Q: What are the two sequences?

A: The target, a BTB domain-containing protein from Rhizophagus or one domain of it: MESKFWPELMNGLEQLFEKKENYDVIIQAGEEPNVQEIYAHSIILCCQSNYFRSNLREKKDGKFIFKKSNIPPKILENIIRQFISK

The starting minibinder, our first reference: DRALYKLMLEVALAMVKIIIKKAPGFDKKELEKLKKKAEKALKGGIKGTKEIKKYAKEIVKRLLKILKESGDPDFDEFINLLEYMEEVLNQ

Structure prediction before any mutation:
């Protein structure tokens, strides 16, 4: 484990993710009828992922709306959790 | 945008608390000032998005300076996040 303080920072912020506080990203994952919304924070995603940095472009009502129908919601949640836990 | 700037303040506050607790070589007076400023901004006494943005810009800038001047590589990831936040704040 290389990072000394990042895990503690992410642990301190975990409550924001679980309580959906101050989110500005809504990811609509999966295909009908099994679409789920995943709430996330753009600065965390974009800091950790060039994919999101390039792909979170359009805001509606102050939130990024991102559709990813070709990834099951649980798999996408796991990917996002990896950004938090490192 | 209000949610974004509040999140930046939450992140900066969490960083400051970790530094105060675990990094005794830093000037705690300045860090306590940043902590109080972030807490005040988050407490709900700030009404407008512009004002929240101003608090975030000041705190991110000052914290970034403190961490960069330390030269401590243990904070490189904090610096990277703060630099991204500053980039967003300055757009």
């Amino acid at each position: 484990m290389e990072s000394k303080f990042w895990p503690e920072l992410m642990n301190g912020l975990e409550q924001l993710f679980e309580k959906k506080e101050n989110y500005d990203v809504i990811i609509q994952a999966g295909e009908e009828p099994n679409v789920q919304e995943i709430y996330a924070h753009s600065i965390i995603l974009c800091c950790q992922s060039n994919y999101f940095r390039s792909n979170l472009r359009e805001k509606k009502d102050g939130k990024f709306i991102f559709k990813k129908s070709n990834i099951p919601p649980k798999i996408l949640e796991n990917i996002i959790r990896q950004f938090i836990s490192k | 945008d209000r949610a974004l700037y509040k999140l930046m303040l939450e992140v900066a506050l969490a960083m400051v608390k970790i530094i105060i607790k675990k990094a005794p070589g830093f000037d705690k007076k300045e860090l306590e000032k940043l902590k109080k400023k972030a807490e005040k901004a988050l407490k709900g006494g700030i009404k407008g998005t512009k004002e929240i943005k101003k608090y975030a810009k000041e705190i991110v800038k000052r914290l970034l300076k403190i961490l960069k001047e330390s030269g401590d590589p243990d904070f490189d990831e904090f610096i990277n996040l703060l630099e991204y936040m500053e980039e967003v704040l300055n757009q």

Q: Where do they meet?

A: Binder helices 1 and 4 cover the target's Phe5, Trp6, Leu9 and Ile43, a nonpolar surface bordered by Lys4, Glu8, Arg53 and Lys59. Every structure and binding effect here is computed rather than measured. Replacements are always in the binder, and their contact partners in the target.

Q: The first candidate has L4E and F75W. Leu4 grazes the target's Asp24, Ser42, Ile43 and Lys59, while Phe75 meets Phe5. Is predicted binding up, down or flat?

A: Flat, so the reference stays. Glu4 forms a salt bridge with Lys59 but sits near negative Asp24, effects that may cancel. Trp75 keeps the Phe5 contact.

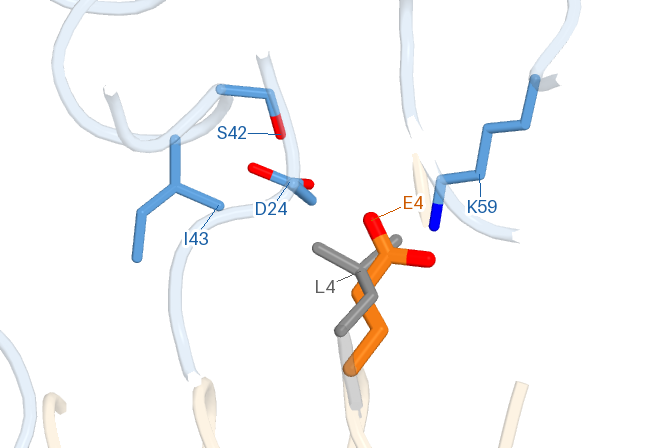
L4E beside Asp24, Ser42, Ile43 and Lys59, with the old side chain gray, the new one orange and target residues blue. These views use one predicted model apiece and draw its polar contacts as dashes; the description keeps to bonds found in a majority of the models.

Q: Take L4K with K22Y. Leu4 has those same light contacts, and Lys22 touches the target's Phe5 and pairs with Glu8. Where does this candidate stand?

A: Behind the reference, as modelled. Lys4 puts positive charge near Lys59, and Tyr22 keeps both neighbors but loses the salt bridge. Either could hurt.

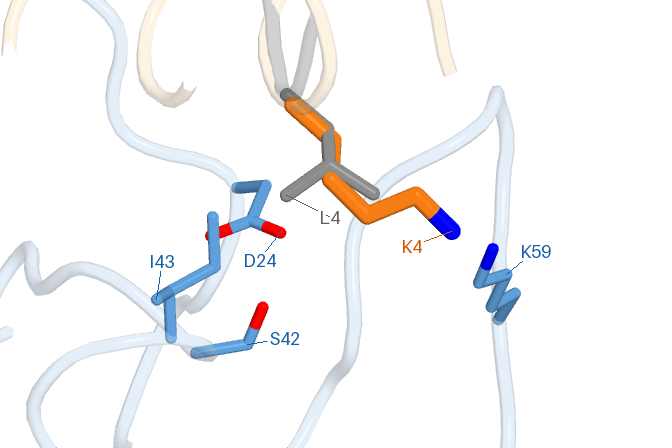
L4K with the target's Asp24, Ser42, Ile43 and Lys59.

Q: Leu7 rests against the target's His41 and Ile43, and Tyr84 against Ile43, Cys46 and Arg53. After L7I and Y84N, how well should it bind?

A: Probably less well. Ile7 trades Ile43 for Leu16, and small Asn84 makes no lasting contact. Both uncover Ile43, a plausible cost.

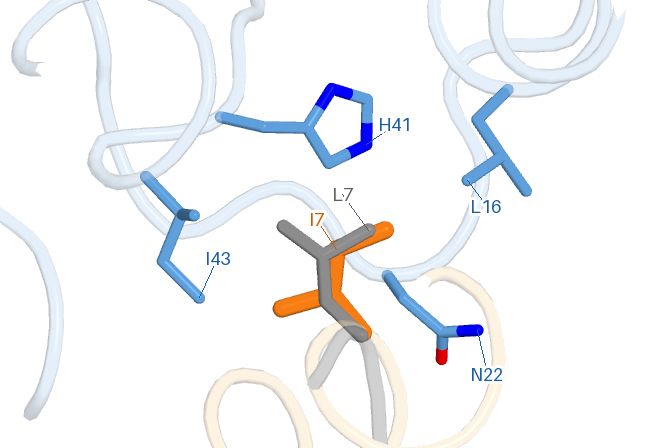
L7I among the target's Leu16, Asn22, His41 and Ile43.

Q: Assume A3F and E77I. Ala3 touches the target's Asn22, while Glu77 hydrogen-bonds to Ser3, meets Trp6 and pairs with Lys86. Is binding predicted to drop?

A: Yes. Phe3 only brushes Asn22, and Ile77 lies against Ser3 and Trp6 without polar bonds. This edge may prefer a polar side chain.

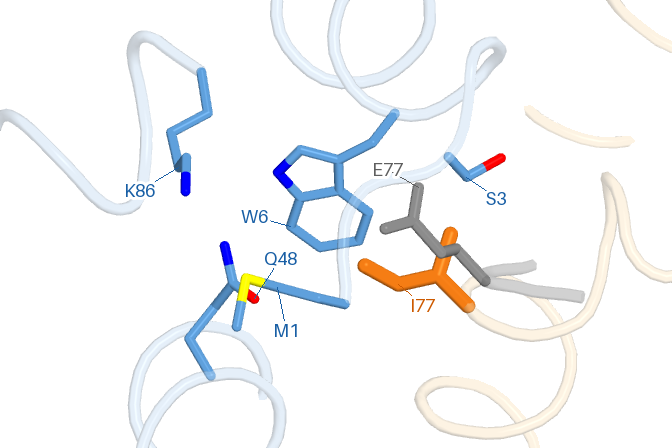
E77I near the target's Ser3, Trp6 and Lys86.

Q: Met15 touches the target's Leu9, Leu81 meets Trp6, Ile43 and Cys47, and Tyr84 spans Ile43, Cys46 and Arg53. Are M15W, L81W and Y84V an improvement or a regression?

A: A large predicted regression, with no reliable placement of the binder. Two tryptophans may crowd the interface while valine leaves a gap, but that is conjecture.

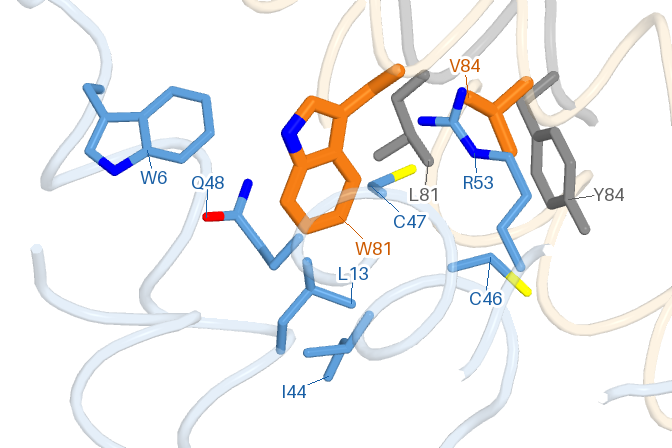
L81W and Y84V with the target's Trp6, Cys46, Cys47 and Arg53.

Q: Ala3 touches the target's Asn22, and Ala14 skims Leu9 and Leu13. Would I regret ordering A3N with A14I?

A: Not really; predicted binding is about unchanged, and the reference stays. Asn3 adds a hydrogen bond to the Tyr23 backbone, and Ile14 reaches Leu9 and Gly12. These extra contacts bring no evident gain.

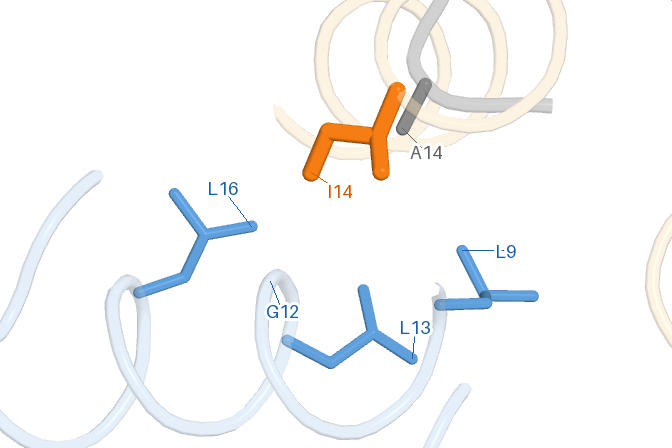
A14I beside the target's Leu9, Gly12, Leu13 and Leu16.

Q: Lys22 pairs with the target's Glu8, Asp74 pairs with Lys4, and Met85 touches Ile43. With K22L, D74H and M85E, up, down or flat?

A: Sharply down in the prediction, which settles on no trustworthy arrangement. Two salt bridges lose their binder partners and a charge replaces a nonpolar contact, so the cause is unresolved.

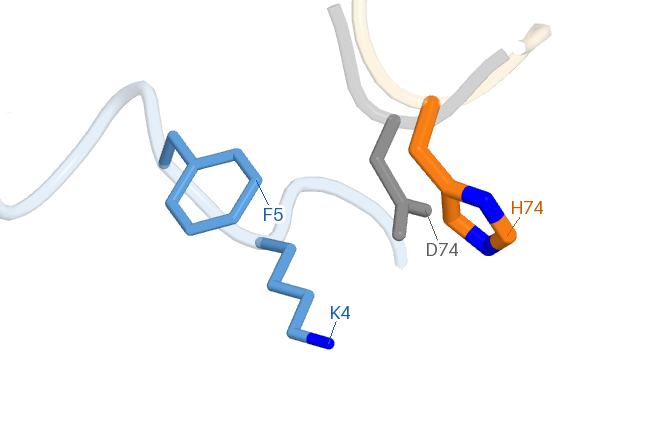
D74H laid onto the earlier design's pose, beside the target's Lys4 and Phe5.

Q: Glu10 touches the target's Leu16, Glu77 engages Ser3, Trp6 and Lys86, and Gln91 has no regular partner. Where do E10M, E77Q and Q91N leave the design?

A: Ahead in predicted binding, and all three enter the reference. Met10 meets Asn22, Gln77 keeps only Trp6, and Asn91 stays free. The binder's Lys21 gains a salt bridge to Glu8, while its Asp74 loses the one to Lys4. Shedding charge beside nonpolar residues may help, with glutamine preserving a polarity that Ile77 lacks.

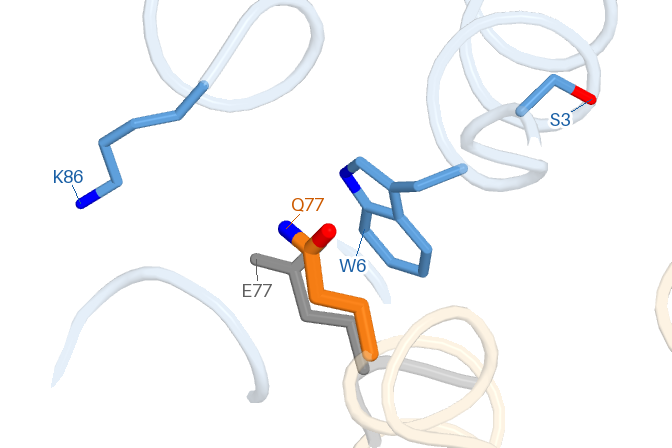
E77Q with the target's Ser3, Trp6 and Lys86.

Q: Met8 lies by the target's Ile43, Phe78 covers Phe5, Trp6 and Leu9, and Glu87 pairs with Arg53. How well should it bind after M8I, F78N and E87K?

A: Probably about as well, so none is kept. Ile8 touches Ile43, Asn78 scarcely reaches its three neighbors, and Lys87 loses the salt bridge. The contacts don't explain why this costs so little.

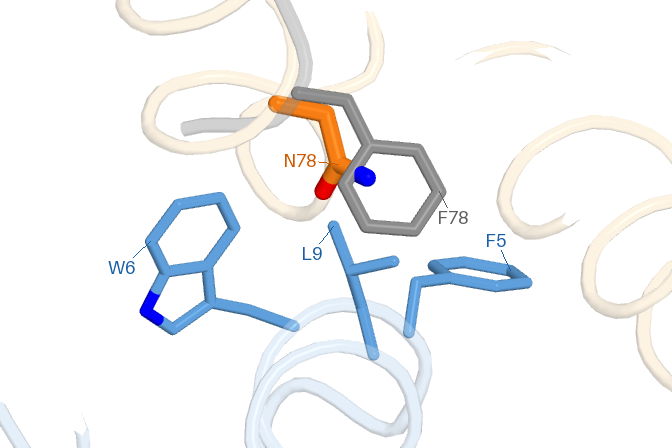
F78N facing the target's Phe5, Trp6 and Leu9.

Q: Assume A3V, I18F and D72L. Ala3 now has no regular partner, Ile18 fits against the target's Phe5, Glu8 and Leu9, and Asp72 is near Glu2. Is a drop predicted?

A: Yes, a large one. Val3 makes only glancing contacts, Leu72 has no steady ones, and Phe18 keeps just Glu8. The binder's Lys21 also loses its salt bridge. The ring may fit poorly where isoleucine sits.

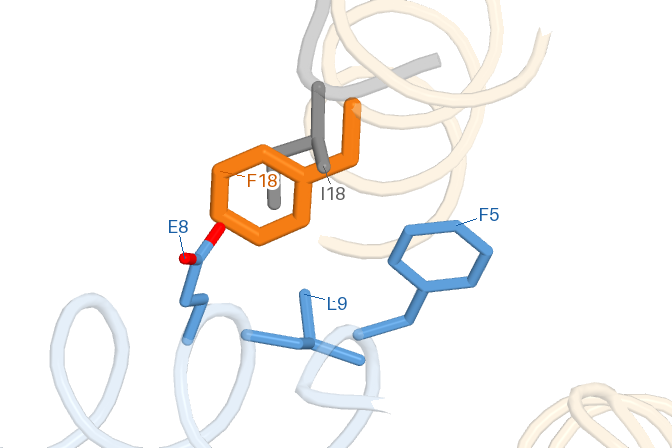
I18F with the target's Phe5, Glu8 and Leu9.

Q: Asp1 pairs with the target's Lys59, and Ile18 meets Phe5, Glu8 and Leu9. Is D1E with I18K an improvement or a regression?

A: A predicted regression. Glu1 keeps its salt bridge, and Lys18 retains all three neighbors and pairs with Glu8. However, the binder's Lys21 loses Glu8, and its Ala23 and Asp74 lose Phe5. Lysine may merely take over an existing pairing while putting charge in a nonpolar spot.

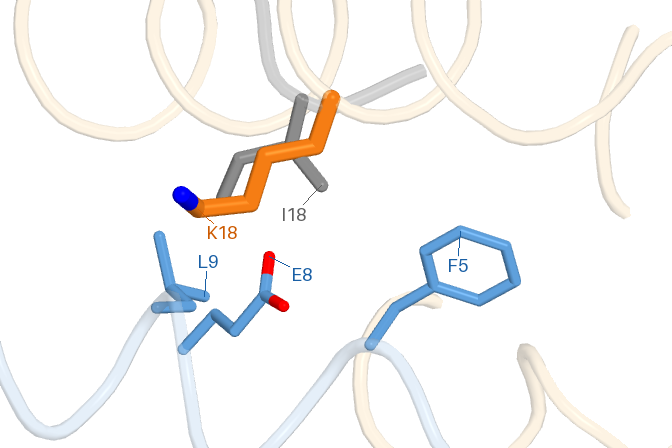
I18K with the target's Phe5, Glu8 and Leu9.

Q: Gly25 sits in a loop without a regular partner, and Leu81 touches the target's Trp6 and Cys47. Would I regret G25N with L81M?

A: No, predicted binding improves, and both join the reference. Asn25 stays free, while Met81 reaches Ile43 as well. The binder's Leu4 gains Ile43, its Tyr84 gains Cys47, and its Lys22 bonds to the Lys4 backbone. Flexible, nonpolar methionine may fill this space better, though the loop replacement could contribute.

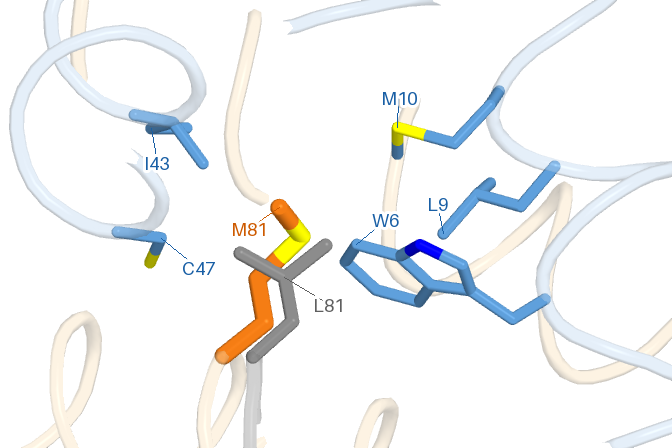
L81M among the target's Trp6, Ile43 and Cys47.

Q: Leu4 now touches the target's Ile43, and Met81 meets Trp6, Ile43 and Cys47. After L4W and M81R, up, down or flat?

A: Far down, as computed. Trp4 hydrogen-bonds to Ser42 and meets Lys59 and Phe64, while Arg81 keeps Trp6 and Cys47. Both leave Ile43, and arginine probably pays for bringing charge into nonpolar surroundings.

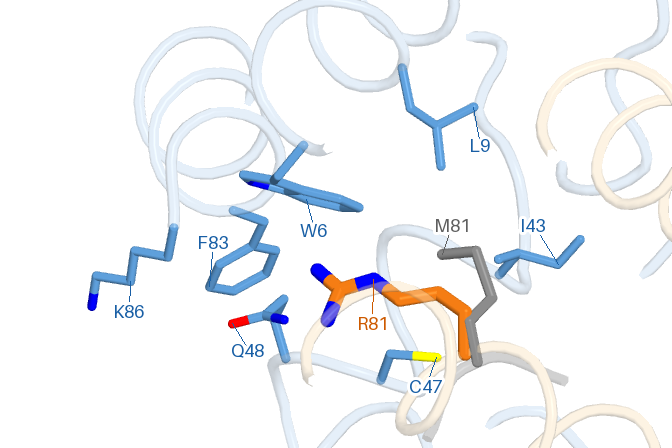
M81R near the target's Trp6, Ile43, Cys47 and Lys86.

Q: Ile19 has no regular partner, Asp74 meets the target's Ser3 and Phe5, and Phe78 covers Phe5, Trp6 and Leu9. Where does a candidate with I19L, D74H and F78M stand?

A: Level in the prediction, so the reference holds. Leu19 reaches Phe5, His74 preserves the backbone hydrogen bond to Ser3, and Met78 keeps all three neighbors. Position 78 apparently needs no ring, and His74 is tolerable in this setting.

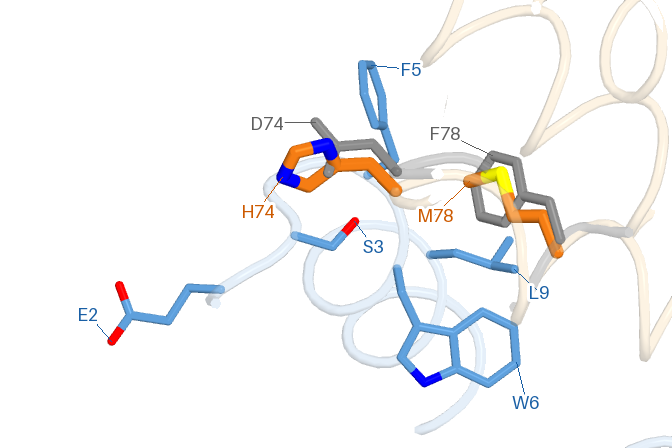
F78M and D74H beside the target's Ser3, Phe5, Trp6 and Leu9.

Q: Met8 only grazes the target's Ile43, and Met10 touches Asn22. How well should it bind after M8I and M10T?

A: Probably better, and the reference takes both. Ile8 sits firmly against Ile43, while Thr10 just brushes Leu16 and Asn22. Closer nonpolar contact may help, and might have offset losses when M8I accompanied F78N and E87K, but neither replacement appears alone.

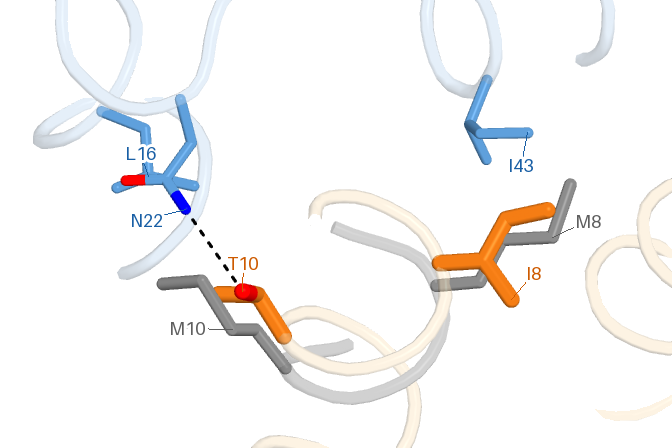
M10T and M8I with the target's Leu16, Asn22 and Ile43.

Q: Assume L7T and K22H. Leu7 meets the target's His41 and Ile43, while Lys22 touches Phe5, pairs with Glu8 and bonds to the Lys4 backbone. Is binding predicted to drop?

A: Yes. Thr7 keeps His41 and hydrogen-bonds to the Asn22 backbone but loses Ile43, as Ile7 does. His22 keeps Phe5 and offers Glu8 a hydrogen bond in place of the salt bridge. Either loss could matter.

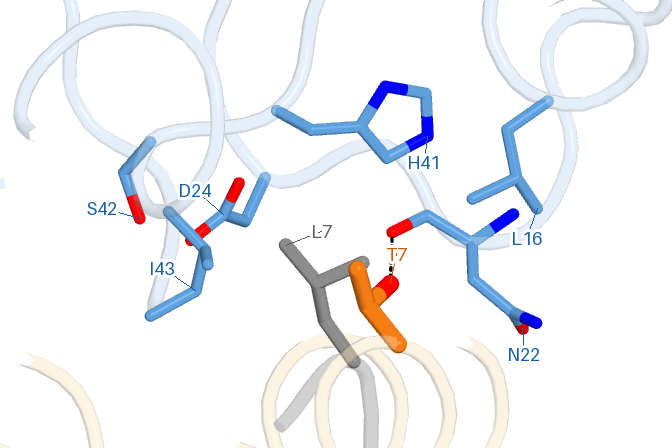
L7T among the target's Asn22, His41 and Ile43.

Q: Now pair K22H with D1S. Lys22 has those same contacts, and Asp1 pairs with the target's Lys59. Improvement or regression?

A: Neither; it is predicted on par and isn't kept. Ser1 hydrogen-bonds to Lys59 and, backbone to backbone, to Gly62. His22 again bonds to Glu8. Hydrogen bonds may suffice here, which points to L7T as the previous candidate's likelier problem.

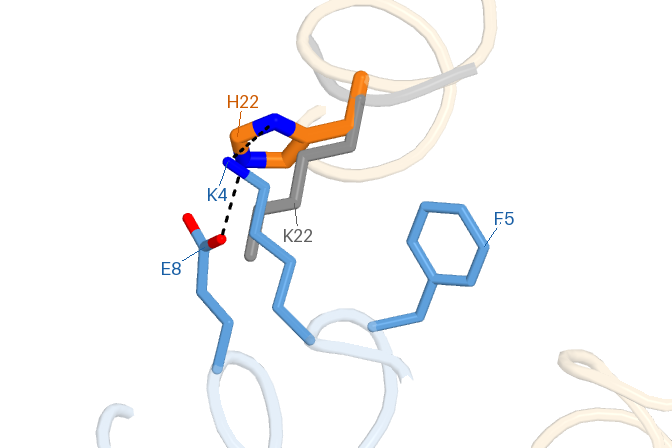
K22H beside the target's Lys4, Phe5 and Glu8.

Q: Asp1 pairs with the target's Lys59, Phe75 meets Phe5, and Met85 meets Ile43. Would I regret D1Q, F75M and M85I?

A: Probably; predicted binding worsens. Met75 and Ile85 keep their partners, but Gln1 leaves Lys59 and only skims Asp61 and Gly62. The binder's Glu87 also loses Arg53. The missing polar bonds may be responsible, although the altered nonpolar shapes could be too.

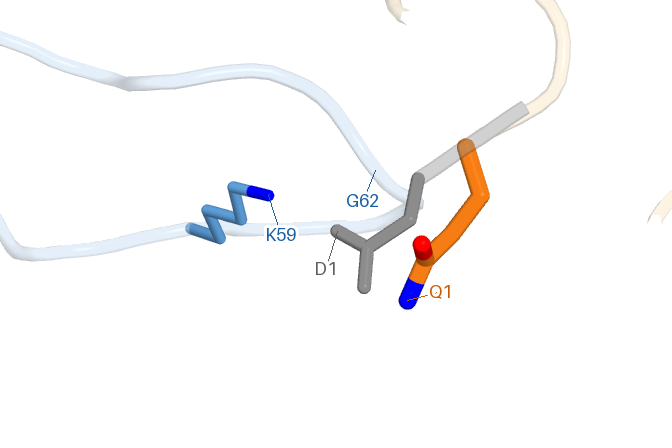
D1Q near the target's Lys59 and Gly62.

Q: Which design comes out best?

A: The reference carrying M8I, E10T, G25N, E77Q, L81M and Q91N. It is predicted to bind far better than the start, with a confidently modelled interface: DRALYKLILTVALAMVKIIIKKAPNFDKKELEKLKKKAEKALKGGIKGTKEIKKYAKEIVKRLLKILKESGDPDFDQFINMLEYMEEVLNN

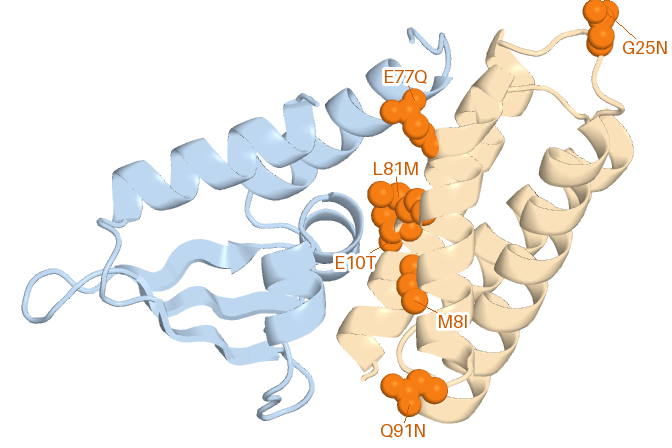
The final complex, target pale blue and binder pale orange, with side chains that differ from the start as orange spheres.

Q: What does this target want from a binder?

A: The predictions favor well-fitted nonpolar side chains over two patches. Around the target's Ile43, these are the binder's Leu4, Leu7, Ile8, Met81, Tyr84 and Met85. Over the target's Phe5, Trp6 and Leu9, they are the binder's Met15, Ile18, Phe75 and Phe78, with some latitude at 75 and 78.

At the rim, they favor neutral, polar residues at binder positions 10 and 77, and salt bridges or hydrogen bonds to the target's Glu8 and Lys59, supplied by the binder's Lys21, Lys22 and Asp1.

They argue against bulky rings or positive charges at binder positions 4, 18 and 81, shrinking 84, and anything that uncovers the target's Ile43. Since every candidate combines replacements, these preferences remain inferences.